# Interface edits in a minibinder against a bacterial COQ10 START domain protein

The target was a bacterial coenzyme Q-binding protein COQ10 START domain-containing protein.

Target sequence: MDSTHLFSTEMHLPLPRDEVFEFFADAKNLERITPPELRFSITKAPEAIARGALIEYRLRLFGIPFGWRTEIAAWEPPTMFVDRQVKGPYRVWHHTHTFLDEPSLDGTPGTRILDVVTYALPLWPFGEIALPVVRGQVRRIFAYRERAIREILLGA

Starting binder sequence: MEDYEESFRKIEKLYRELKKKLLTEPLTEEQKSEYFYLFLSFTYLERLLKKLKRKGYLSEKGKKIYRKVRKYRNSVAKFLKKFDKEVEEELRRR

Backbone model:
Amino acid sequence: MDSTHLFSTEMHLPLPRDEVFEFFADAKNLERITPPELRFSITKAPEAIARGALIEYRLRLFGIPFGWRTEIAAWEPPTMFVDRQVKGPYRVWHHTHTFLDEPSLDGTPGTRILDVVTYALPLWPFGEIALPVVRGQVRRIFAYRERAIREILLGA
Amino acid sequence: MEDYEESFRKIEKLYRELKKKLLTEPLTEEQKSEYFYLFLSFTYLERLLKKLKRKGYLSEKGKKIYRKVRKYRNSVAKFLKKFDKEVEEELRRR
């Protein structure tokens, strides 16, 4: 059996899809939606995001700093993009962002955001022992992200 | 994970092997990830054993393992922070 794991989450925003996508298209906004204790900062990014773009950043996972290099593997505004780890603490980190038109219950424009992360830990010799800790941290990061997105785009 | 003794034996062996390599080889990014993963594994075992201890389910052997897990977790954390200080100093030079 391979050691690949899946995390997924979704949220709805009562905003047009183009507007929501534009927020994510600005890499600086990732800093604003990452938990503060991770001390996330972008160290290199291209002026414009496109397929093949490389973004470098640093963060702390459980107090331990890492450099992380991400490639934009797919870029299809305003509907989706994919980023994947080229260098970082995981064996695999592949994150699909999908943006769907979905009117709010009252009929105003809305967007459903789907986040699907496929990840794998170094297999040998640690196996799956650390998985519950990692899984918890991934959930915490995305829970914060959802709250931060709502605060920034909708107002606290 | 009910069989924490087997998990501990596996992790302890790997900890010893990695520690031995550091005496003879320079640290690589792959080794940093392995140490981080080892730190997380000891963190999980520490949480599990702490819970068992609070419930009174930990044998004397289990208590000894718990003390070792805490010690090893702290040792790995210290090492990782030392490595990161060296990286931070290099980045400041740029």
């Amino acid at each position: 059996m391979d050691s690949t794991h899946l995390f997924s989450t979704e949220m709805h925003l009562p905003l047009p899809r183009d507007e929501v996508f534009e927020f994510f298209a600005d890499a600086k906004n990732l800093e604003r939606i990452t938990p503060p204790e991770l001390r996330f900062s972008i160290t290199k990014a291209p002026e414009a995001i496109a397929r093949g773009a490389l973004i470098e950043y640093r963060l702390r996972l459980f107090g331990i700093p890492f450099g992380w290099r991400t490639e934009i593997a797919a870029w299809e505004p305003p509907t989706m993009f994919v980023d994947r780890q080229v260098k970082g603490p995981y064996r695999v980190w592949h994150h699909t962002h999908t943006f769907l038109d979905e009117p709010s219950l009252d009929g105003t424009p809305g967007t459903r955001i789907l986040d699907v992360v496929t990840y794998a830990l170094p297999l040998w010799p640690f196996g799956e022992i650390a998985l519950p800790v990692v899984r918890g941290q991934v959930r915490r990061i995305f829970a914060y992200r959802e709250r931060a997105i709502r605060e920034i785009l909708l107002g606290a | 994970m009910e069989d924490y003794e087997e998990s501990f034996r596996k992790i302890e062996k790997l900890y010893r092997e990695l520690k031995k390599k550091l005496l003879t080889e320079p640290l690589t990014e792959e080794q940093k990830s392995e140490y981080f993963y080892l730190f997380l594994s000891f963190t999980y075992l520490e949480r599990l054993l702490k819970k068992l201890k609070r419930k009174g389910y930990l044998s004397e052997k289990g208590k000894k393992i718990y003390r070792k897990v805490r010690k090893y977790r702290n040792s790995v954390a210290k090492f990782l922070k030392k490595f990161d200080k060296e990286v931070e100093e290099e980045l400041r030079r740029r």

All structures and binding outcomes described here were predicted computationally, and none was measured.

## The central helix and its neighbors

The first mutant carried p.Ser41Ala in binder helix 2, where serine lay against target Ile129. Relative to the starting design, the edit seemed to leave predicted complex formation essentially unaffected. Alanine kept that contact, suggesting that the hydroxyl was dispensable. The starting sequence remained the working design.

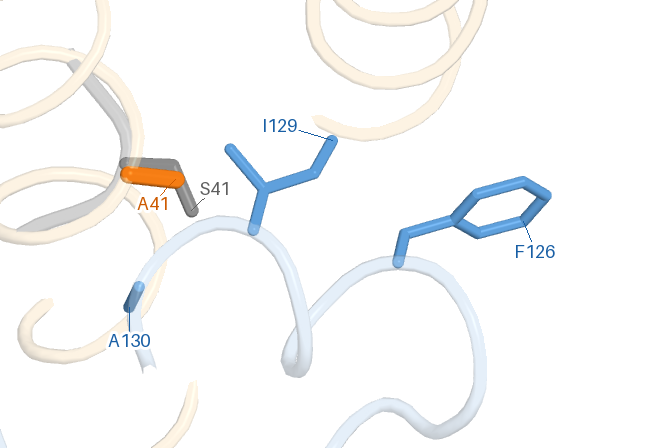
Edit p.Ser41Ala near target Phe126, Ile129 and Ala130, with the old side chain gray, the new one orange and target residues blue. These views use one predicted model apiece and draw its polar contacts as dashes; the text goes by what most predictions agree on, which may be fewer bonds.

In p.Ile11Met/p.Ser33Glu/p.Phe36Leu/p.Tyr44Ile, binder Ile11 had touched target Ile129, Ser33 had grazed Gly88 and Pro89, Phe36 had covered Leu61, Phe62, Ile64, Phe66 and Pro89, and Tyr44 had met Pro132 and Val133. Predicted affinity was greatly reduced. No reliable complex emerged, so contacts could not explain the loss.

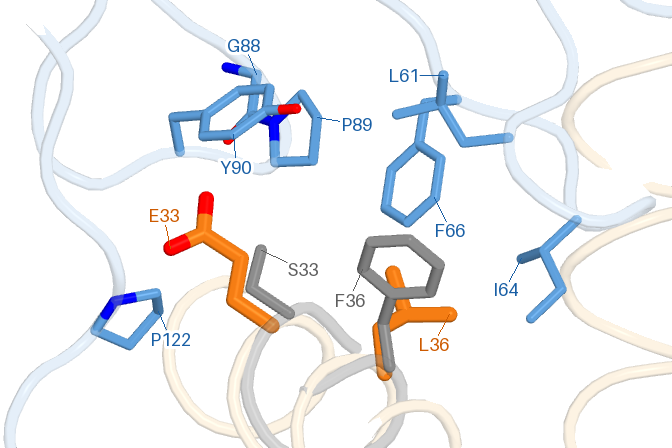
Edits p.Ser33Glu/p.Phe36Leu, overlaid on the working design's pose, near target Leu61, Ile64, Phe66 and Pro89.

The edit p.Tyr37Phe removed a hydroxyl from helix 2, where tyrosine had contacted target Leu121, Pro122, Gly127 and Ala130 and hydrogen-bonded to the Gly127 backbone. This mutant was predicted to engage the target more tightly and became the working design. Phenylalanine retained target Leu121 and Pro122 and reached Pro89, Tyr90 and Val134, while binder Ser41 gained a hydrogen bond to the target Ala130 backbone. With no hydroxyl to satisfy, the ring probably settled better into this largely nonpolar pocket.

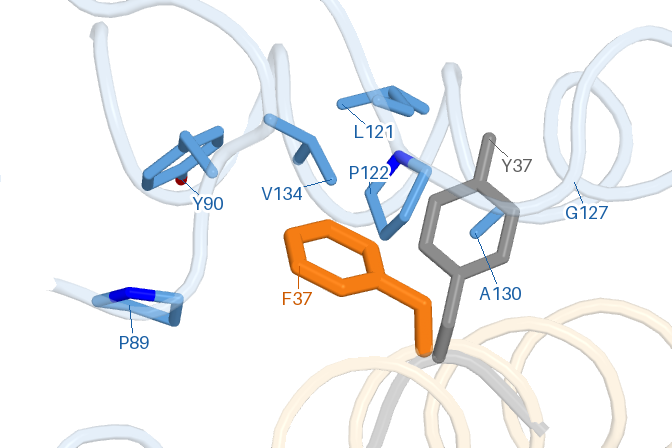
Edit p.Tyr37Phe among target Pro89, Tyr90, Leu121, Pro122, Gly127 and Val134.

Next came p.Lys32Tyr/p.Thr43Trp/p.Tyr44Val/p.Asp84Leu. Binder Lys32 had touched target Phe66 and hydrogen-bonded to the Pro65 backbone, Thr43 had lacked a steady partner, Tyr44 had met Pro132, and Asp84 had met Pro65. Together, the edits seemed to disfavor modelled complex formation. Binder Tyr32 added target Ile64, Trp43 reached Phe62, Val44 shifted to Ile129 and Val133, and Leu84 kept Pro65. Losing the hydrogen bond from binder Ser41 was no clear explanation, and no edit could be singled out.

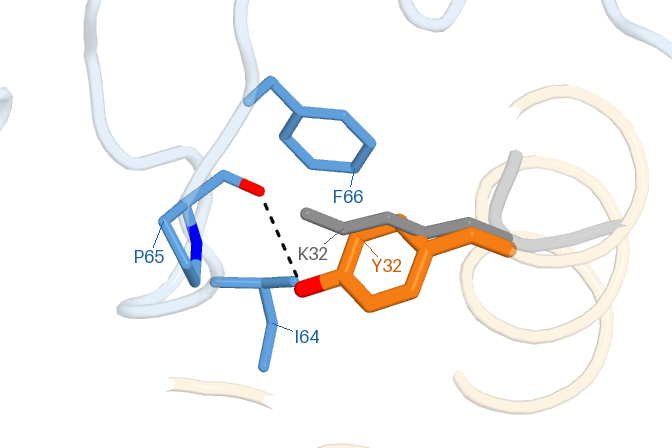
Edit p.Lys32Tyr beside target Ile64, Pro65 and Phe66.

## The target's helical surface

The single edit p.Tyr44Asn replaced the helix 2 ring resting on target Pro132. Predicted affinity was about unchanged, and the edit was not retained. Asparagine hydrogen-bonded to the target Ile129 backbone and touched Pro132 and Val133, gains perhaps offset by binder Leu14 leaving target Phe126.

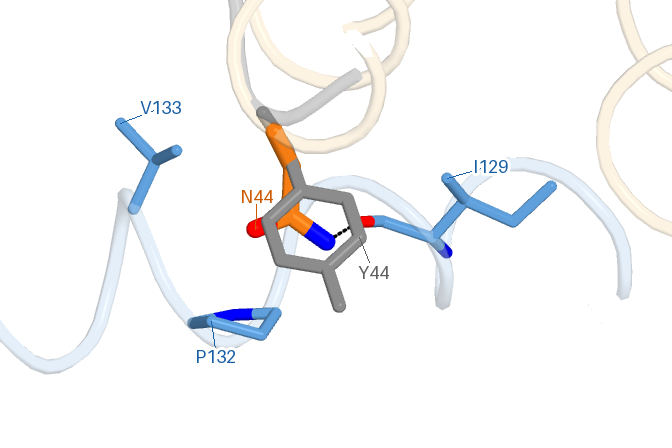
Edit p.Tyr44Asn beside target Ile129, Pro132 and Val133.

The mutant p.Lys10Ile/p.Ile11Tyr/p.Tyr44His/p.Leu80Tyr altered residues that had contacted target Phe126, Ile129, Pro132 and Ile64, respectively. It was predicted to engage the target far less tightly than the working design. The binder could not be placed with confidence, leaving the cause unresolved.

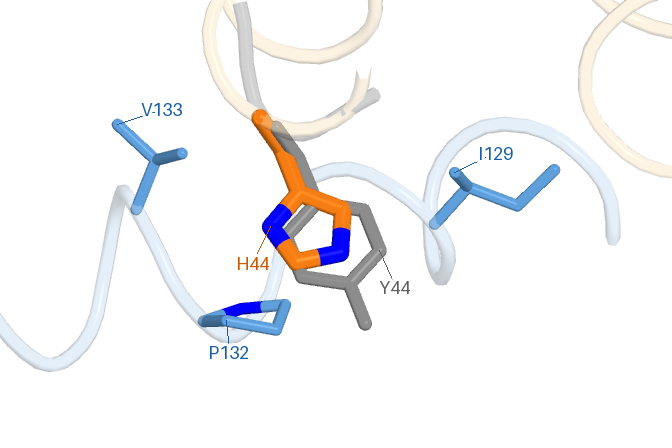
Edit p.Tyr44His with target Ile129, Pro132 and Val133.

In p.Phe8Tyr/p.Ser41Ala/p.Tyr44Asn/p.Tyr72Lys, binder Phe8 and Tyr72 had made no lasting target contact. Ser41 had touched target Ile129 and hydrogen-bonded to the Ala130 backbone, and Tyr44 had rested on Pro132. The combination seemed to favor predicted complex formation, and all four edits joined p.Tyr37Phe in the working design. Binder Ala41 sat against target Ile129 and Ala130, Asn44 hydrogen-bonded to the Ile129 backbone and touched Pro132 and Val133, and Thr43 gained Val133. The smaller residues at 41 and 44, each neutral in an earlier background, may together have fitted the target helix more closely. Binder Tyr8 and Lys72 found no steady partners, but could have contributed indirectly.

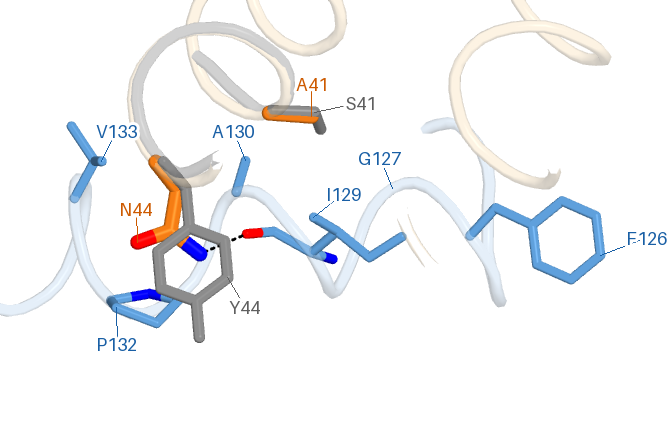
Edits p.Ser41Ala/p.Tyr44Asn along target Ile129, Ala130, Pro132 and Val133.

## The flanks of the interface

In helix 1, p.Leu14Trp enlarged a residue lying against target Leu123 and Phe126. Computed affinity was reduced. Tryptophan kept those partners and added Gly127, so the contacts did not explain the decline, although its bulk may have fitted poorly.

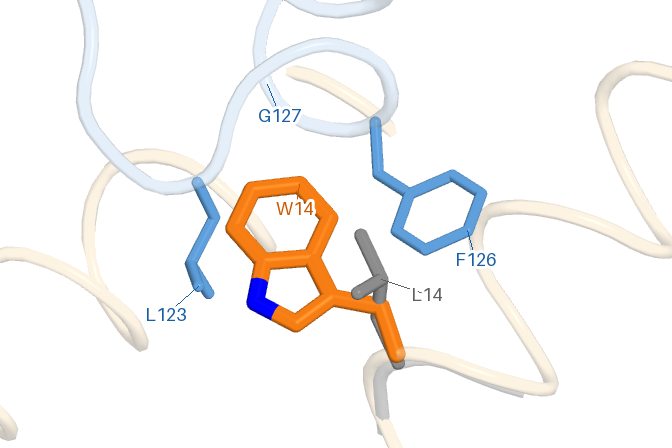
Edit p.Leu14Trp beside target Leu123, Phe126 and Gly127.

The edit p.Arg47Ala shortened a helix 2 side chain that had only brushed target Phe62 and Val133. The mutant was expected to bind about as tightly as the working design, which was kept. Alanine made no persistent contact, suggesting that the arginine had contributed little.

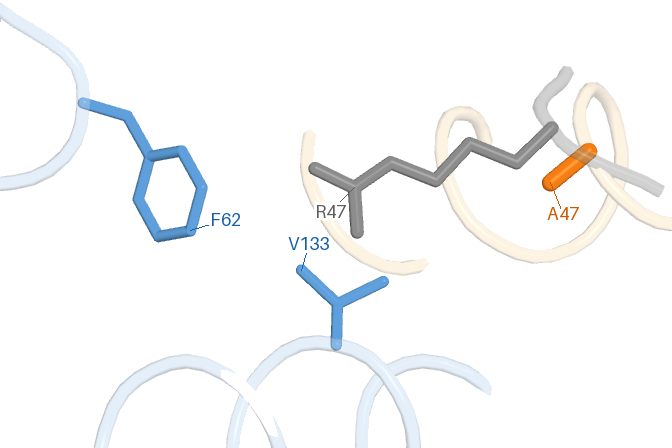
Edit p.Arg47Ala near target Phe62 and Val133.

With p.Lys10Met, helix 1 exchanged a lysine spanning target Phe126 and Ile129 for an uncharged side chain. The edit seemed to disfavor modelled complex formation. Methionine touched only Phe126, so lysine's reach to Ile129, or possibly its charge, may have mattered.

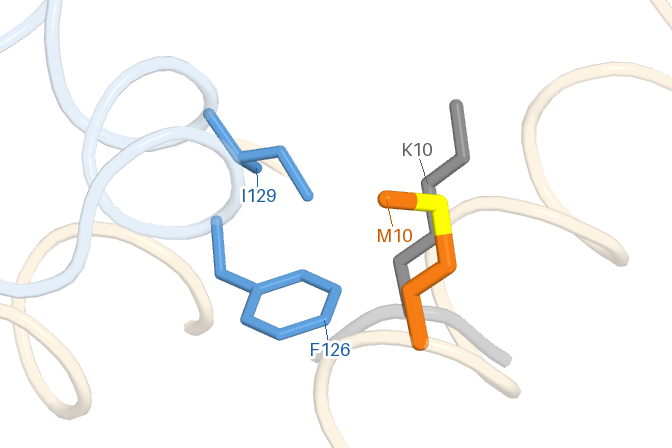
Edit p.Lys10Met beside target Phe126 and Ile129.

In helix 3, p.Lys81Ile replaced a lysine that leaned on target Ile64. Predicted affinity was essentially unchanged, and the edit was not carried forward. Isoleucine merely skimmed target Gly63 and Ile64, implying that close packing from this position was of minor importance.

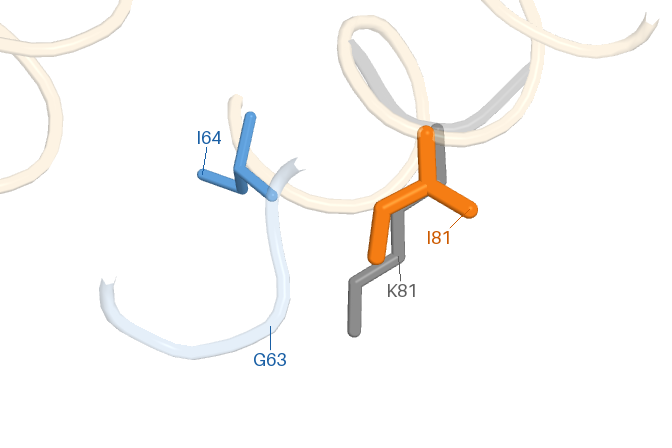
Edit p.Lys81Ile near target Gly63 and Ile64.

## Across the target's strands, loops and helix

In p.Lys10Leu/p.Leu18Val/p.Lys32Val/p.Phe36Met, binder Lys10 had spanned target Phe126 and Ile129, Leu18 had touched Leu123, Lys32 had held Phe66 and the Pro65 backbone, and Phe36 had covered Leu61, Phe62, Ile64 and Phe66. The mutant was predicted to engage the target much less tightly. Binder Met36 preserved the ring's partners, but Leu10 missed target Ile129, Val18 lost Leu123, and Val32 lacked the Pro65 hydrogen bond. These and nearby losses plausibly outweighed gains that included a salt bridge from binder Asp84 to target Arg60.

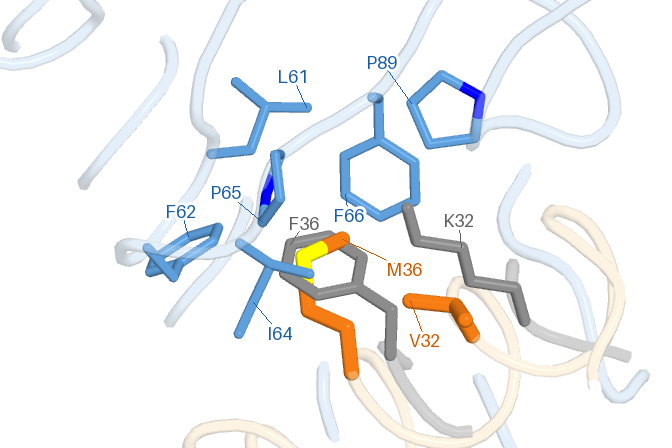
Edits p.Lys32Val/p.Phe36Met against target Leu61, Phe62, Ile64, Pro65 and Phe66.

Before p.Glu34His/p.Asn44Asp/p.Leu80Phe/p.Lys81Arg, binder Glu34 had touched target Leu123, Asn44 had engaged Pro132, Val133 and the Ile129 backbone, and Leu80 and Lys81 had shared Ile64. The edits seemed to strongly disfavor predicted complex formation. Binder His34 added target Pro122 and Phe80 kept Ile64, whereas Arg81 disengaged and Asp44 lost the backbone hydrogen bond. Charged aspartate cannot donate a side-chain hydrogen bond as asparagine can, a possible contributor that was not tested alone.

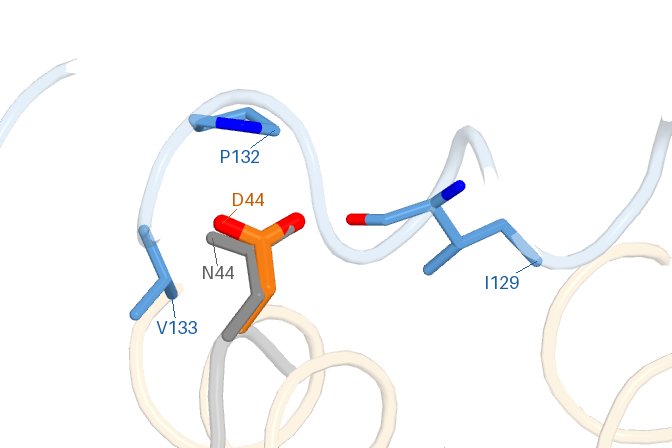
Edit p.Asn44Asp beside target Ile129, Pro132 and Val133.

The mutant p.Lys10Arg/p.Phe39Tyr/p.Asn44Tyr/p.Leu80Tyr changed the same binder Asn44, along with Lys10 on target Phe126 and Ile129, Phe39 on Phe62, and Leu80 on Ile64. Modelled affinity was reduced. Binder Arg10 retained only target Phe126, Tyr44 retained only Pro132, and Tyr39 joined Tyr80 on Ile64. A looser hold on target Ile129 may have contributed.

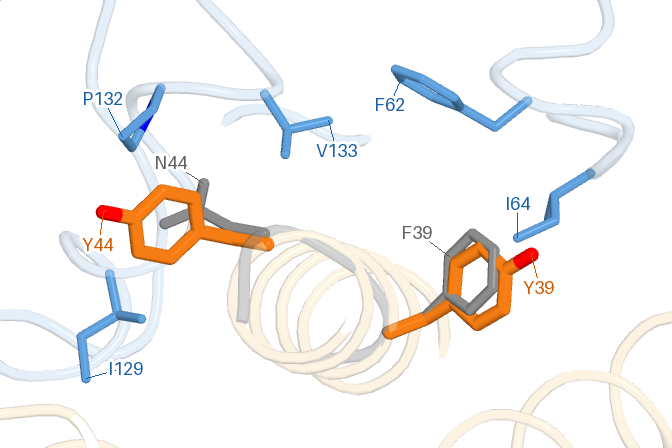
Edits p.Phe39Tyr/p.Asn44Tyr near target Phe62, Ile64, Ile129 and Pro132.

In p.Lys13Trp/p.Leu14Phe/p.Lys32Ala/p.Leu40Trp, binder Lys13 had grazed target Phe126, Leu14 had met Leu123 and Phe126, Lys32 had held Pro65 and Phe66, and Leu40 had rested on Phe62. This binder was predicted to engage the target far less tightly. No dependable arrangement was obtained, so crowding by the larger aromatic groups remained conjecture.

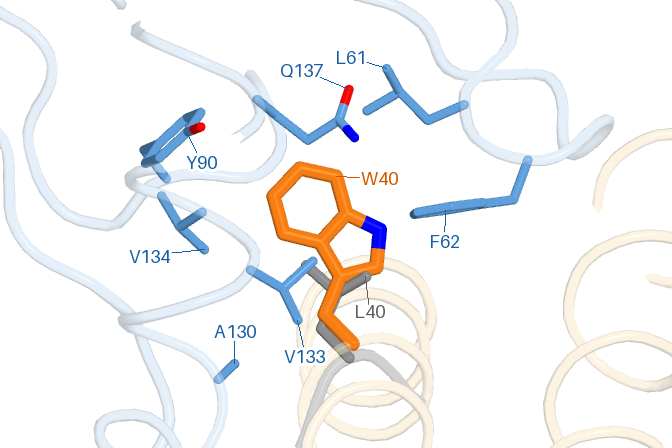
Edit p.Leu40Trp with target Leu61, Phe62, Tyr90, Val133 and Val134.

The edit p.Phe37Tyr returned a hydroxyl to the ring seated among target Pro89, Tyr90, Leu121, Pro122 and Val134. It seemed to disfavor computed complex formation. Tyrosine hydrogen-bonded to the target Pro89 backbone but lost Tyr90, and binder Leu14 left target Phe126. In both backgrounds tested, nonpolar packing here was apparently worth more than a hydrogen bond.

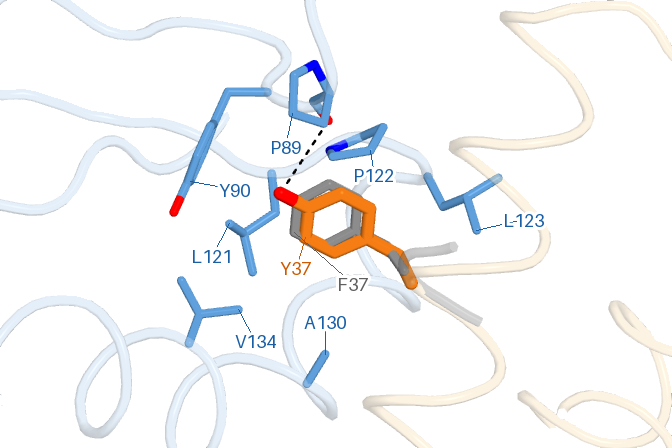
Edit p.Phe37Tyr among target Pro89, Tyr90, Leu121, Pro122 and Val134.

In helix 3, p.Glu88Tyr replaced a glutamate in marginal contact with target Arg58. Predicted affinity was about unchanged, and the working design stood. Tyrosine found no stable partner, consistent with a peripheral position.

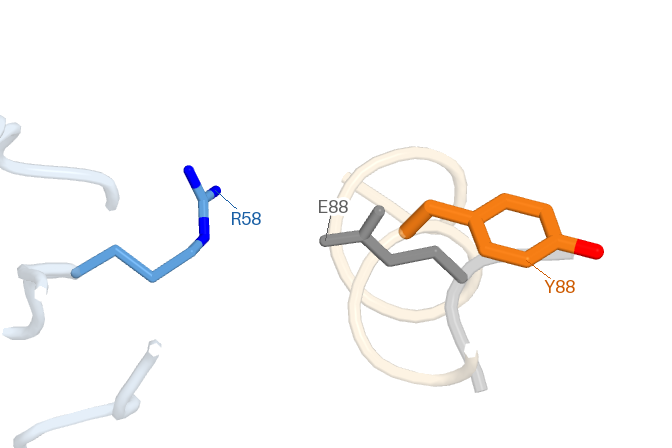
Edit p.Glu88Tyr near target Arg58.

The edit p.Phe36Ile substituted a branched aliphatic group for the helix 2 ring covering target Leu61, Phe62, Ile64 and Phe66. The mutant was predicted to bind less tightly than the working design. Isoleucine reached only Phe66 and was probably too short to span this hydrophobic patch.

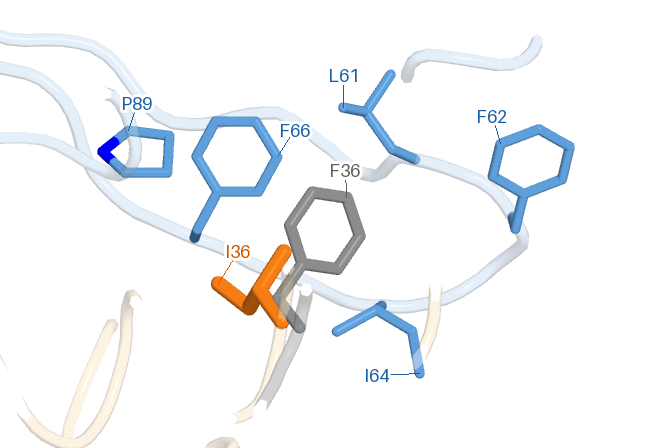
Edit p.Phe36Ile against target Leu61, Phe62, Ile64 and Phe66.

## The interface as a whole

The best design overall carried p.Phe8Tyr/p.Tyr37Phe/p.Ser41Ala/p.Tyr44Asn/p.Tyr72Lys. Its predicted binding was far better than that of the starting design, and its interface was modelled with confidence.

Final binder sequence: MEDYEESYRKIEKLYRELKKKLLTEPLTEEQKSEYFFLFLAFTNLERLLKKLKRKGYLSEKGKKIYRKVRKKRNSVAKFLKKFDKEVEEELRRR

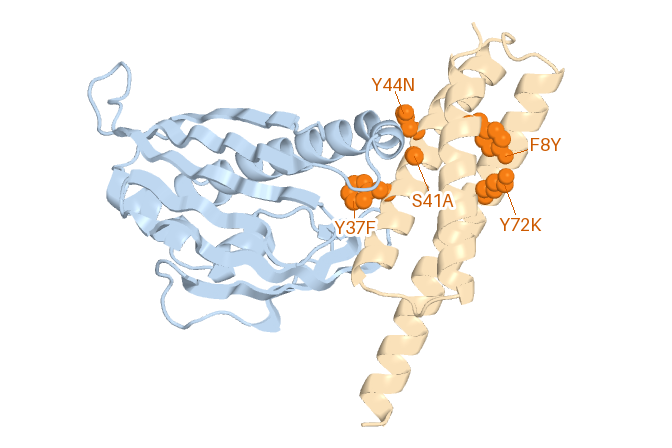
The final complex, with the target pale blue, the binder pale orange and side chains that differ from the start as orange spheres.

The predictions favored an interface centered on binder helix 2, with a broad phenylalanine at 36 over target Leu61, Phe62, Ile64 and Phe66, and a hydroxyl-free phenylalanine at 37 among Pro89, Tyr90, Leu121, Pro122 and Val134. Against the target helix, they favored a small Ala41 and a hydrogen-bonding Asn44, although only within a combined mutant. On helix 1, Lys10 and the medium-sized Leu14 suited the surface around target Phe126. Binder Lys32, Leu40 and Leu80 also held contacts but were never edited alone, whereas positions 47, 81 and 88 tolerated the substitutions tried.

The predictions argued against isoleucine at binder position 36, tyrosine at 37, tryptophan at 14 and methionine at 10, and against assuming that extra bulk or another hydrogen bond would by itself strengthen binding.